# Side-chain replacements in a minibinder against a Herbaspirillum head-tail joining protein

The starting design is a 93-residue minibinder that lays two helices against its target, a head-tail joining protein from Herbaspirillum.

Target sequence: MKLAEDLTTFFRDFGENAHWQPSTGGQALDVLVIFDNPDDLVLGDQLLVQNTSTIMYVTGSLPGLAEEEVLTINGVQWRVQQPPKAVEDGKLTVAQIIEA

Starting binder sequence: SMLKRLIQMLIEAQQGFERFLQFVKNVMDRLLRELREAVGKDEEKAQEVIDDIKFGIKLKKRMSAFMITQIEREITEIIQVAERIMRNGGQDN

The predicted pose of the binder on its target:
Amino acid sequence: MKLAEDLTTFFRDFGENAHWQPSTGGQALDVLVIFDNPDDLVLGDQLLVQNTSTIMYVTGSLPGLAEEEVLTINGVQWRVQQPPKAVEDGKLTVAQIIEA
Amino acid sequence: SMLKRLIQMLIEAQQGFERFLQFVKNVMDRLLRELREAVGKDEEKAQEVIDDIKFGIKLKKRMSAFMITQIEREITEIIQVAERIMRNGGQDN
């Protein structure tokens, strides 16, 4: 039980809570995710740089998360834009999200 | 001020990256120790540790790239704000 404990510590130390109420119903989930939310670079009303937001989580910890599902992170709702994709030999999953 | 706030955010991001690097070092030191103890004695355990080391390298690469990019963005923003202040005769908004 070596790397699993290290992953738990990693997500506790570097993750943020994502609250997900599945659209199909059932019990809401609260899961720590690595939330990458880069700011767009705007000067005045001109958009200079637009960045993509993502979450990364332990595979299976958000079972059934799919395109169009909505998560709450730090009080803001986020919509999954594409089907989540497994990375790092299937141990982690990444999803692109946009503010809902 | 905006410049002071941005600099504080950079300091915090750098501290976070330092904590991440220390975390990875501690995990890798432990895994290498476990590998040394298992090799030649417990082949199944040695393979599990090898697989864990491989995953740890991939995670280190992904998270390092993410955190370095964050720091670079914050430095770029600080520079842009500082240049704006210099063009406006020192007025910091």
């Amino acid at each position: 039980m070596k790397l699993a404990e290290d992953l738990t510590t990693f997500f506790r130390d570097f993750g943020e809570n994502a609250h997900w109420q599945p659209s199909t119903g059932g019990q809401a989930l609260d899961v720590l995710v690595i939330f990458d939310n880069p700011d767009d670079l705007v000067l005045g009303d001109q958009l200079l740089v637009q960045n993509t937001s993502t979450i990364m989580y332990v595979t299976g910890s958000l079972p059934g998360l799919a395109e169009e599902e909505v998560l709450t992170i730090n009080g803001v709702q986020w919509r999954v834009q594409q089907p989540p994709k497994a990375v790092e030999d299937g141990k982690l999953t990444v999803a692109q999200i946009i503010e809902a | 001020s905006m410049l002071k706030r941005l600099i504080q955010m950079l300091i915090e991001a750098q501290q976070g990256f330092e904590r991440f690097l220390q975390f990875v070092k501690n995990v890798m030191d432990r895994l290498l120790r476990e590998l040394r103890e298992a090799v030649g004695k417990d082949e199944e355990k040695a393979q599990e540790v090898i697989d864990d080391i491989k995953f740890g390298i991939k995670l280190k690469k992904r998270m390092s790239a993410f955190m370095i990019t964050q720091i670079e963005r914050e430095i770029t923003e600080i520079i842009q704000v500082a240049e704006r202040i210099m063009r406006n005769g020192g007025q910091d908004n």

Nothing here rests on measured binding; every structure and every effect is a prediction.

The binder's first helix sets Phe20 and Phe23 against the target's Phe10 and Phe14, while binder Val27 and Arg30 meet target Asp6. On the second helix, Phe55 sits among target Leu3, Leu7, Glu88, Lys91 and Leu92, and binder Leu59 and Met63 also cover target Phe10. Binder Lys58 and Arg62 form salt bridges with target Asp89 and Glu88, respectively, and the helix continues past the target's Asp36, Pro38 and Asp39.

Each design below makes one replacement in the current lead, meaning the best binder up to that point.

## Glu34 to Tyr

Glu34 to Tyr seems to hurt predicted binding. The glutamate, on the first helix, has no consistent target contact in the starting design, and the tyrosine version cannot be placed on the target with confidence. Losing a negative charge near target Lys2 might matter, but the starting contacts do not explain the result. The starting design remains the current lead.

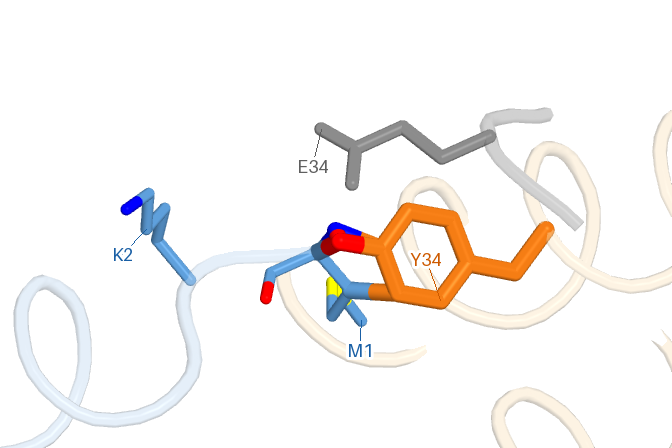
Binder Glu34 to Tyr beside target Met1 and Lys2, with the old side chain in gray, the new one in orange and target residues in blue. Each close-up shows one of several predicted models, with close polar atoms joined by dashes; some don't hold up in repeat predictions, and the text doesn't count them.

## Glu77 to Arg

With Glu77 to Arg, the interface is predicted to become stronger. Glu77, on the second helix, holds a negative charge close to the target's Asp39, and arginine turns that pairing into a salt bridge. Exchanging repulsion for attraction is the likely source of the gain.

Elsewhere, binder Arg73 gains a salt bridge with target Asp36 and binder Phe66 reaches target Ile34, although binder Arg30 now lies near the like charge of target Lys2. This design becomes the current lead, and Arg77 is carried forward.

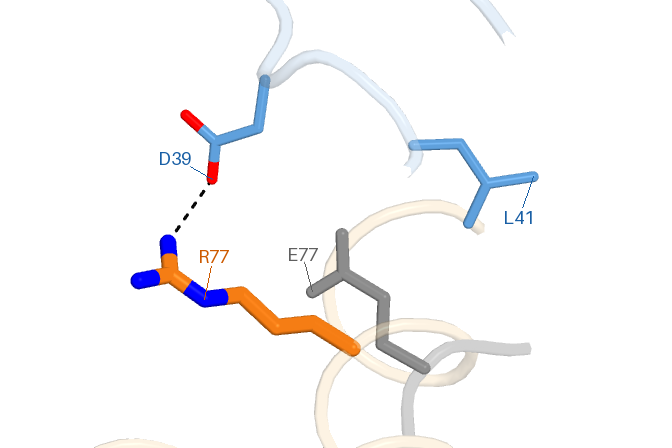
Binder Glu77 to Arg, shown with target Asp39 and Leu41.

## Phe23 to Tyr

The Phe23 to Tyr design falls far short of the current lead in predicted binding. Phe23 on the first helix nestles against target Thr9, Phe10 and Phe14, whereas the tyrosine version has no reliable bound arrangement. Tyrosine adds only a hydroxyl, so this greasy spot probably lacks either the room for it or a partner to hydrogen-bond with it. Phe23 stays.

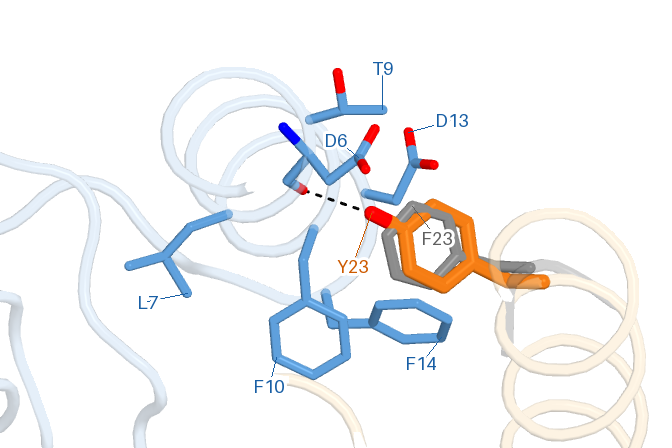
Binder Phe23 to Tyr among target Asp6, Leu7, Thr9, Phe10, Asp13 and Phe14.

## Val27 to Tyr

What Val27 to Tyr does, basically, is sharply reduce predicted binding. Val27 sits one helical turn beyond Phe23 and rests against target Asp6. With tyrosine there, the binder's placement becomes uncertain. A large ring plausibly cannot fit where the binder and target helices approach this closely, and the current lead keeps its valine.

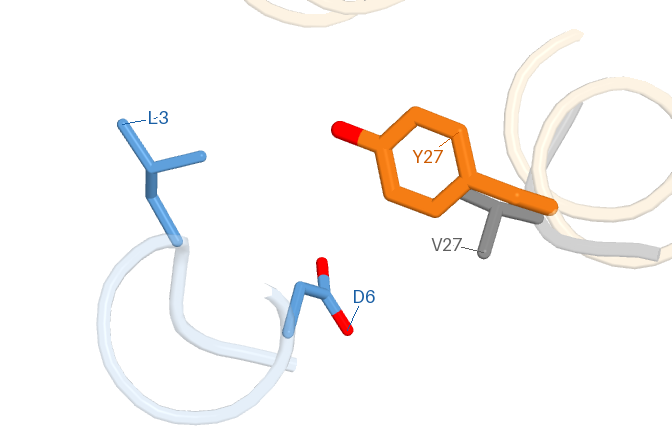
Binder Val27 to Tyr next to target Leu3 and Asp6.

## Arg62 to Glu

Once Arg62 to Glu is introduced, the modelled interaction weakens greatly. Arg62 does two jobs from the second helix: it lies against the target's Met56 and Val87, and it forms a salt bridge with target Glu88. The glutamate version yields no trustworthy complex. A shorter, negative side chain would be expected to give up some packing and repel Glu88 as well. Arg62 is retained.

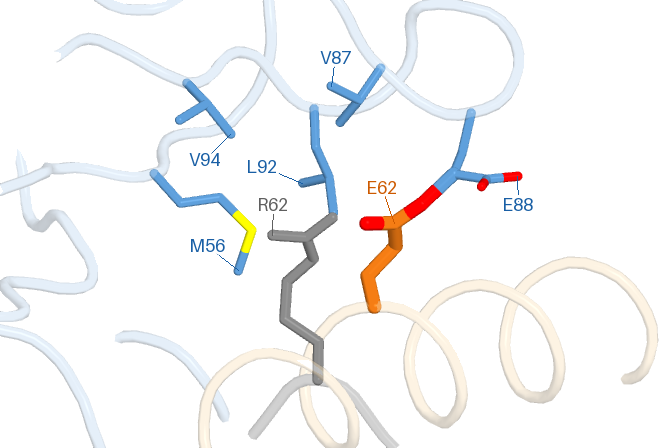
Binder Arg62 to Glu with target Met56, Val87, Glu88, Leu92 and Val94.

## Asp52 to Asn

After Asp52 to Asn is made, the predicted interaction is preserved at about the level of the current lead. Both side chains touch target Leu3 from the second helix. They are nearly the same size and shape, which suggests that this contact does not depend on the negative charge. The replacement is not carried forward.

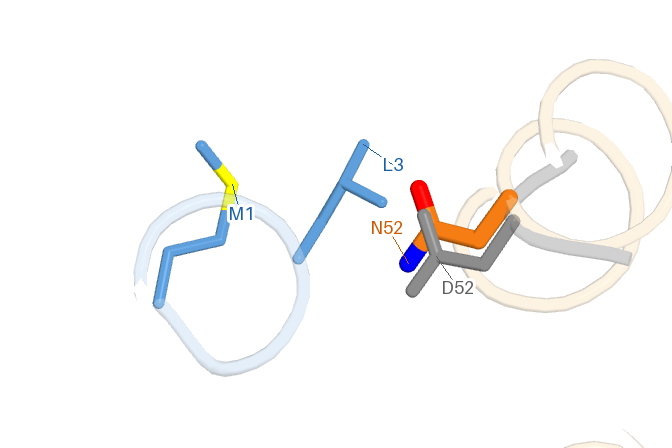
Binder Asp52 to Asn near target Met1 and Leu3.

## Phe55 to Asp

Phe55 to Asp appears to hurt computed binding badly. The ring occupies a pocket formed by target Leu3, Leu7, Glu88, Lys91 and Leu92, and with aspartate the binder finds no well-defined position. Aspartate would leave much of that space empty while putting a charge among leucines and beside a glutamate, all of which is probably costly. The current lead is unchanged.

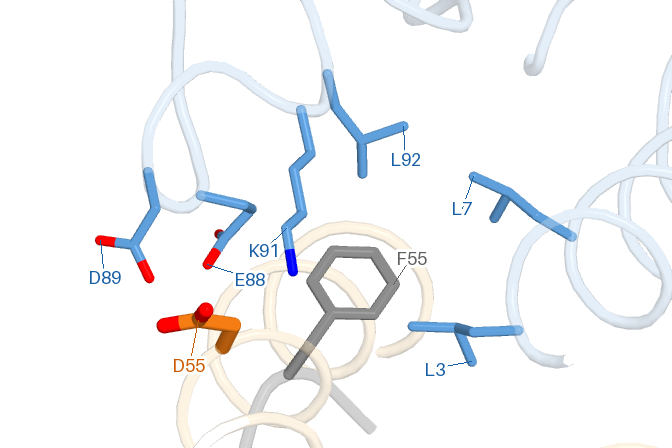
Binder Phe55 to Asp, with the variant laid onto the earlier design's pose, among target Leu3, Leu7, Glu88, Asp89, Lys91 and Leu92.

## Thr76 to Ile

Under Thr76 to Ile, the interface is expected to be neither appreciably stronger nor weaker. Neither residue at this second-helix position keeps a contact with the target. Nearby, binder Arg73 picks up target Leu41 and binder Gln80 hydrogen-bonds to the backbone of target Val42, while the close approach of binder Arg30 to target Lys2 disappears. These shifts look helpful but bring no clear gain, so Thr76 stays.

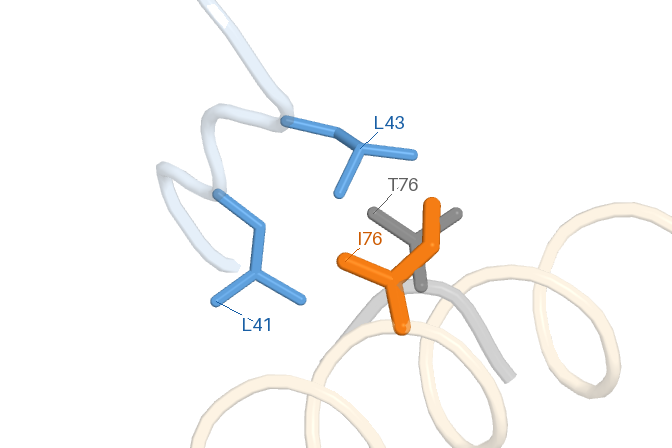
Binder Thr76 to Ile, shown with target Leu41 and Leu43.

## Phe55 to Leu

The Phe55 to Leu design underperforms the current lead by a wide margin in the predictions. Where phenylalanine spans the pocket from target Leu3 and Leu7 across to Leu92, leucine leaves the binding arrangement unresolved. Taken together with the aspartate result, this suggests that being hydrophobic is not enough here, and that the size and flat shape of the ring matter too. Phe55 is kept.

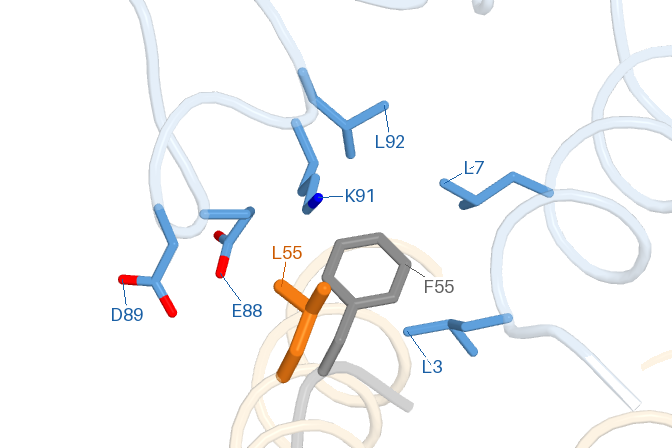
Binder Phe55 to Leu among target Leu3, Leu7, Glu88, Asp89, Lys91 and Leu92.

## Val27 to His

The basic effect of Val27 to His is a steep drop in predicted binding. Histidine might look like a reasonable partner for target Asp6, which the valine rests on, but no dependable complex emerges. As with tyrosine, the likely trouble is a ring in a space suited to a compact side chain. Val27 remains in place.

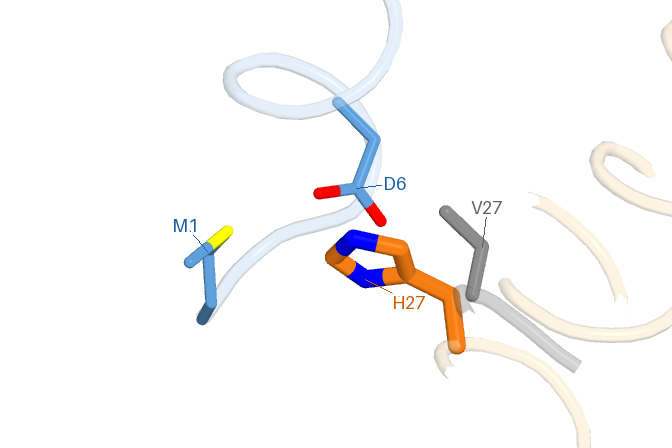
Binder Val27 to His beside target Met1 and Asp6.

## Gly16 to Lys

Once Gly16 to Lys is introduced, the computed interaction strengthens. Glycine at this first-helix position only grazes target Phe14, while lysine lies against it. Lysine's charge comes at the end of a run of methylene groups, which can plausibly cover the ring while the tip stays in water. Replacing glycine may also steady the helix.

In addition, binder Arg30 no longer sits close to the like charge of target Lys2. The current lead now carries Lys16 and Arg77.

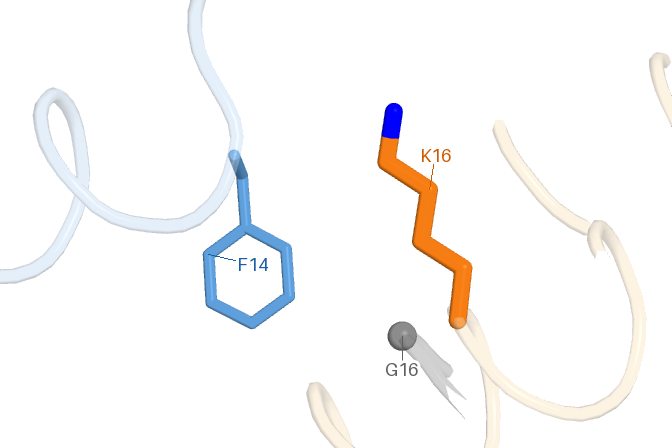
Binder Gly16 to Lys with target Phe14.

## Lys16 to His

When Lys16 to His is made, the predicted interaction is undermined. Histidine still touches target Phe14, so the contacts alone do not account for the difference. Its shorter, stiffer side chain may adapt to the ring less well, and histidine generally favors helices less than lysine does. Lys16 stays.

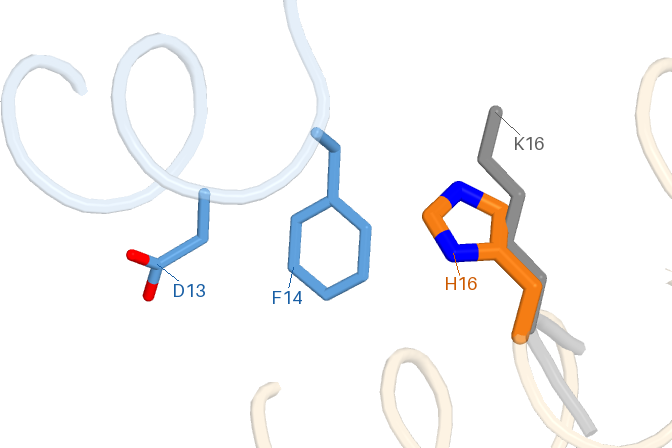
Binder Lys16 to His near target Asp13 and Phe14.

## Arg84 to Val

Arg84 to Val seems to harm binding as modelled. The position lies far along the second helix, and neither residue has a lasting target contact, so the interface offers no direct explanation. Valine's branched side chain is less comfortable in a helix, and losing a positive charge could lessen long-range attraction to this acidic target, but both ideas are conjecture. Arg84 is retained.

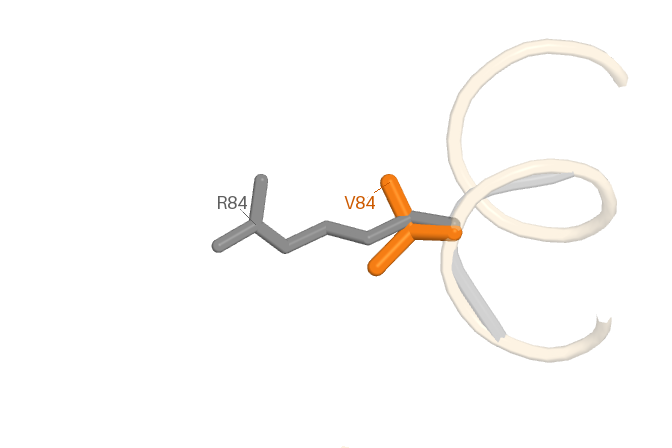
Binder Arg84 to Val, with the old binder laid onto the new pose and no target residue close enough to draw.

## Arg77 to Pro

With Arg77 to Pro, the interface is predicted to become weaker. The salt bridge to target Asp39 goes, and proline instead touches target Leu41 and Val49. That packing apparently does not make up for the lost charge pair or for proline's tendency to distort a helix, since it has no backbone NH to donate a hydrogen bond. The current lead keeps Arg77.

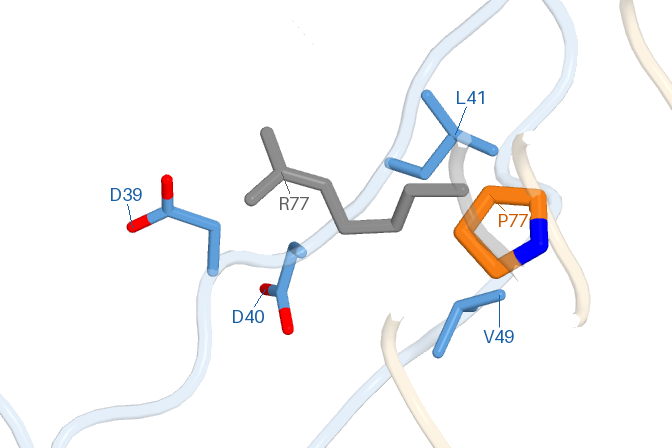
Binder Arg77 to Pro with target Asp39, Asp40, Leu41 and Val49.

## Gly56 to Met

The Gly56 to Met design far outperforms the current lead in predicted binding. Gly56, next to Phe55 on the second helix, makes no regular contact with the target, whereas methionine reaches target Leu3. Binder Arg19 also gains a contact with target Phe14.

A flexible hydrophobic side chain probably helps bury Leu3, which binder Asp52 and Phe55 already touch, and removing another helical glycine may contribute. This design becomes the current lead, with Met56 joining Lys16 and Arg77.

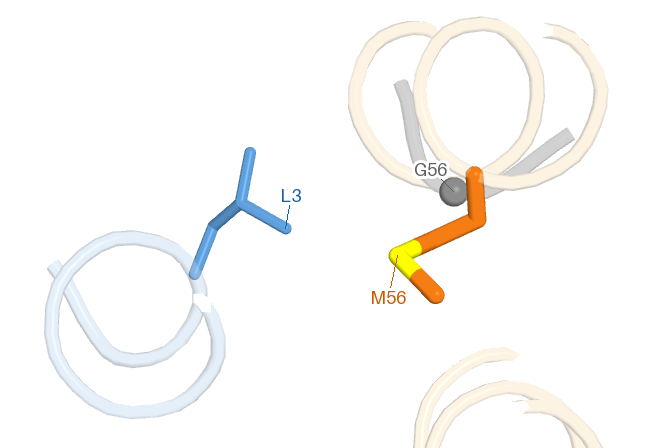
Binder Gly56 to Met beside target Leu3.

## Val27 to Gly

What Val27 to Gly does is cut predicted binding severely. Glycine loses the contact with target Asp6, and binder Met56 comes away from target Leu3. A new hydrogen bond from binder Gln70 to target Asp36 does not compensate. Since tyrosine, histidine and glycine all fare poorly, position 27 seems to need enough side chain to fill a small gap and little more; glycine may loosen the helix as well. Val27 stays.

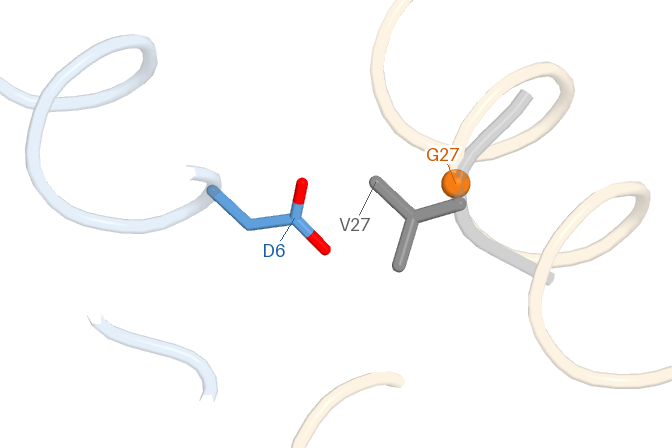
Binder Val27 to Gly next to target Asp6.

## Met63 to Leu

Once Met63 to Leu is in place, the modelled interaction weakens a great deal. Methionine on the second helix contacts target Phe10 and Ile34. Leucine keeps Phe10 but exchanges Ile34 for the target's Met56, and binder Leu59 loses its own contact with Phe10. The branched leucine probably cannot follow the path of the slender methionine and disturbs the packing around it. The replacement is not kept.

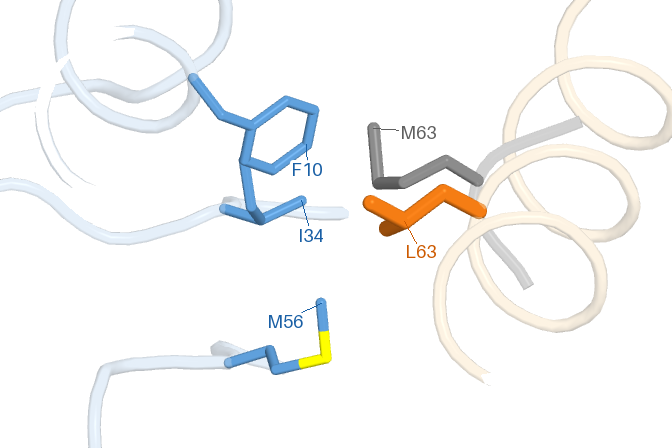
Binder Met63 to Leu with target Phe10, Ile34 and Met56.

## The final design and what this target wants

The best design of the series combines Gly16 to Lys, Gly56 to Met and Glu77 to Arg. It is predicted to bind far better than the starting design, and its interface is modelled with confidence.

Final binder sequence: SMLKRLIQMLIEAQQKFERFLQFVKNVMDRLLRELREAVGKDEEKAQEVIDDIKFMIKLKKRMSAFMITQIEREITRIIQVAERIMRNGGQDN

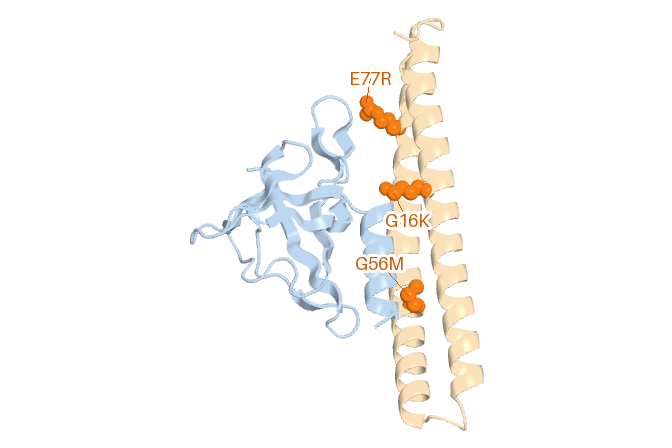
The whole final complex, with the target in pale blue, the binder in pale orange and the side chains that differ from the start (Lys16, Met56 and Arg77) as orange spheres.

The predictions favor closely fitted cover for two hydrophobic areas of the target. Around target Phe10 and Phe14, the binder supplies Phe20, Phe23, Leu59, Met63 and Met67, with the long side chains of Lys16 and Arg19 also lying against Phe14. Around target Leu3, Leu7 and Leu92, the preference is for an aromatic ring at binder position 55, with a methionine at 56 reaching Leu3. Between these areas, a compact valine at binder position 27 suits the approach to target Asp6.

Around that core, the predictions favor positive side chains facing the target's acidic ones: binder Arg30 at Asp6, Lys58 at Asp89, Arg62 at Glu88 and Arg73 at Asp36. Arginine is also preferred at binder position 77, though its bridge to target Asp39 is not among the final design's contacts, so relieving repulsion may be the more lasting benefit. Binder Glu34 pairs with target Lys2 in the final model, a possible reason to keep it acidic.

The predictions argue against acidic residues at binder positions 55, 62 and 77, glycine at 16, 27 and 56, rings at 27 and proline at 77. They also call for care with conservative-looking replacements in the core, where Phe23 to Tyr, Phe55 to Leu and Met63 to Leu each bring a large loss in predicted binding.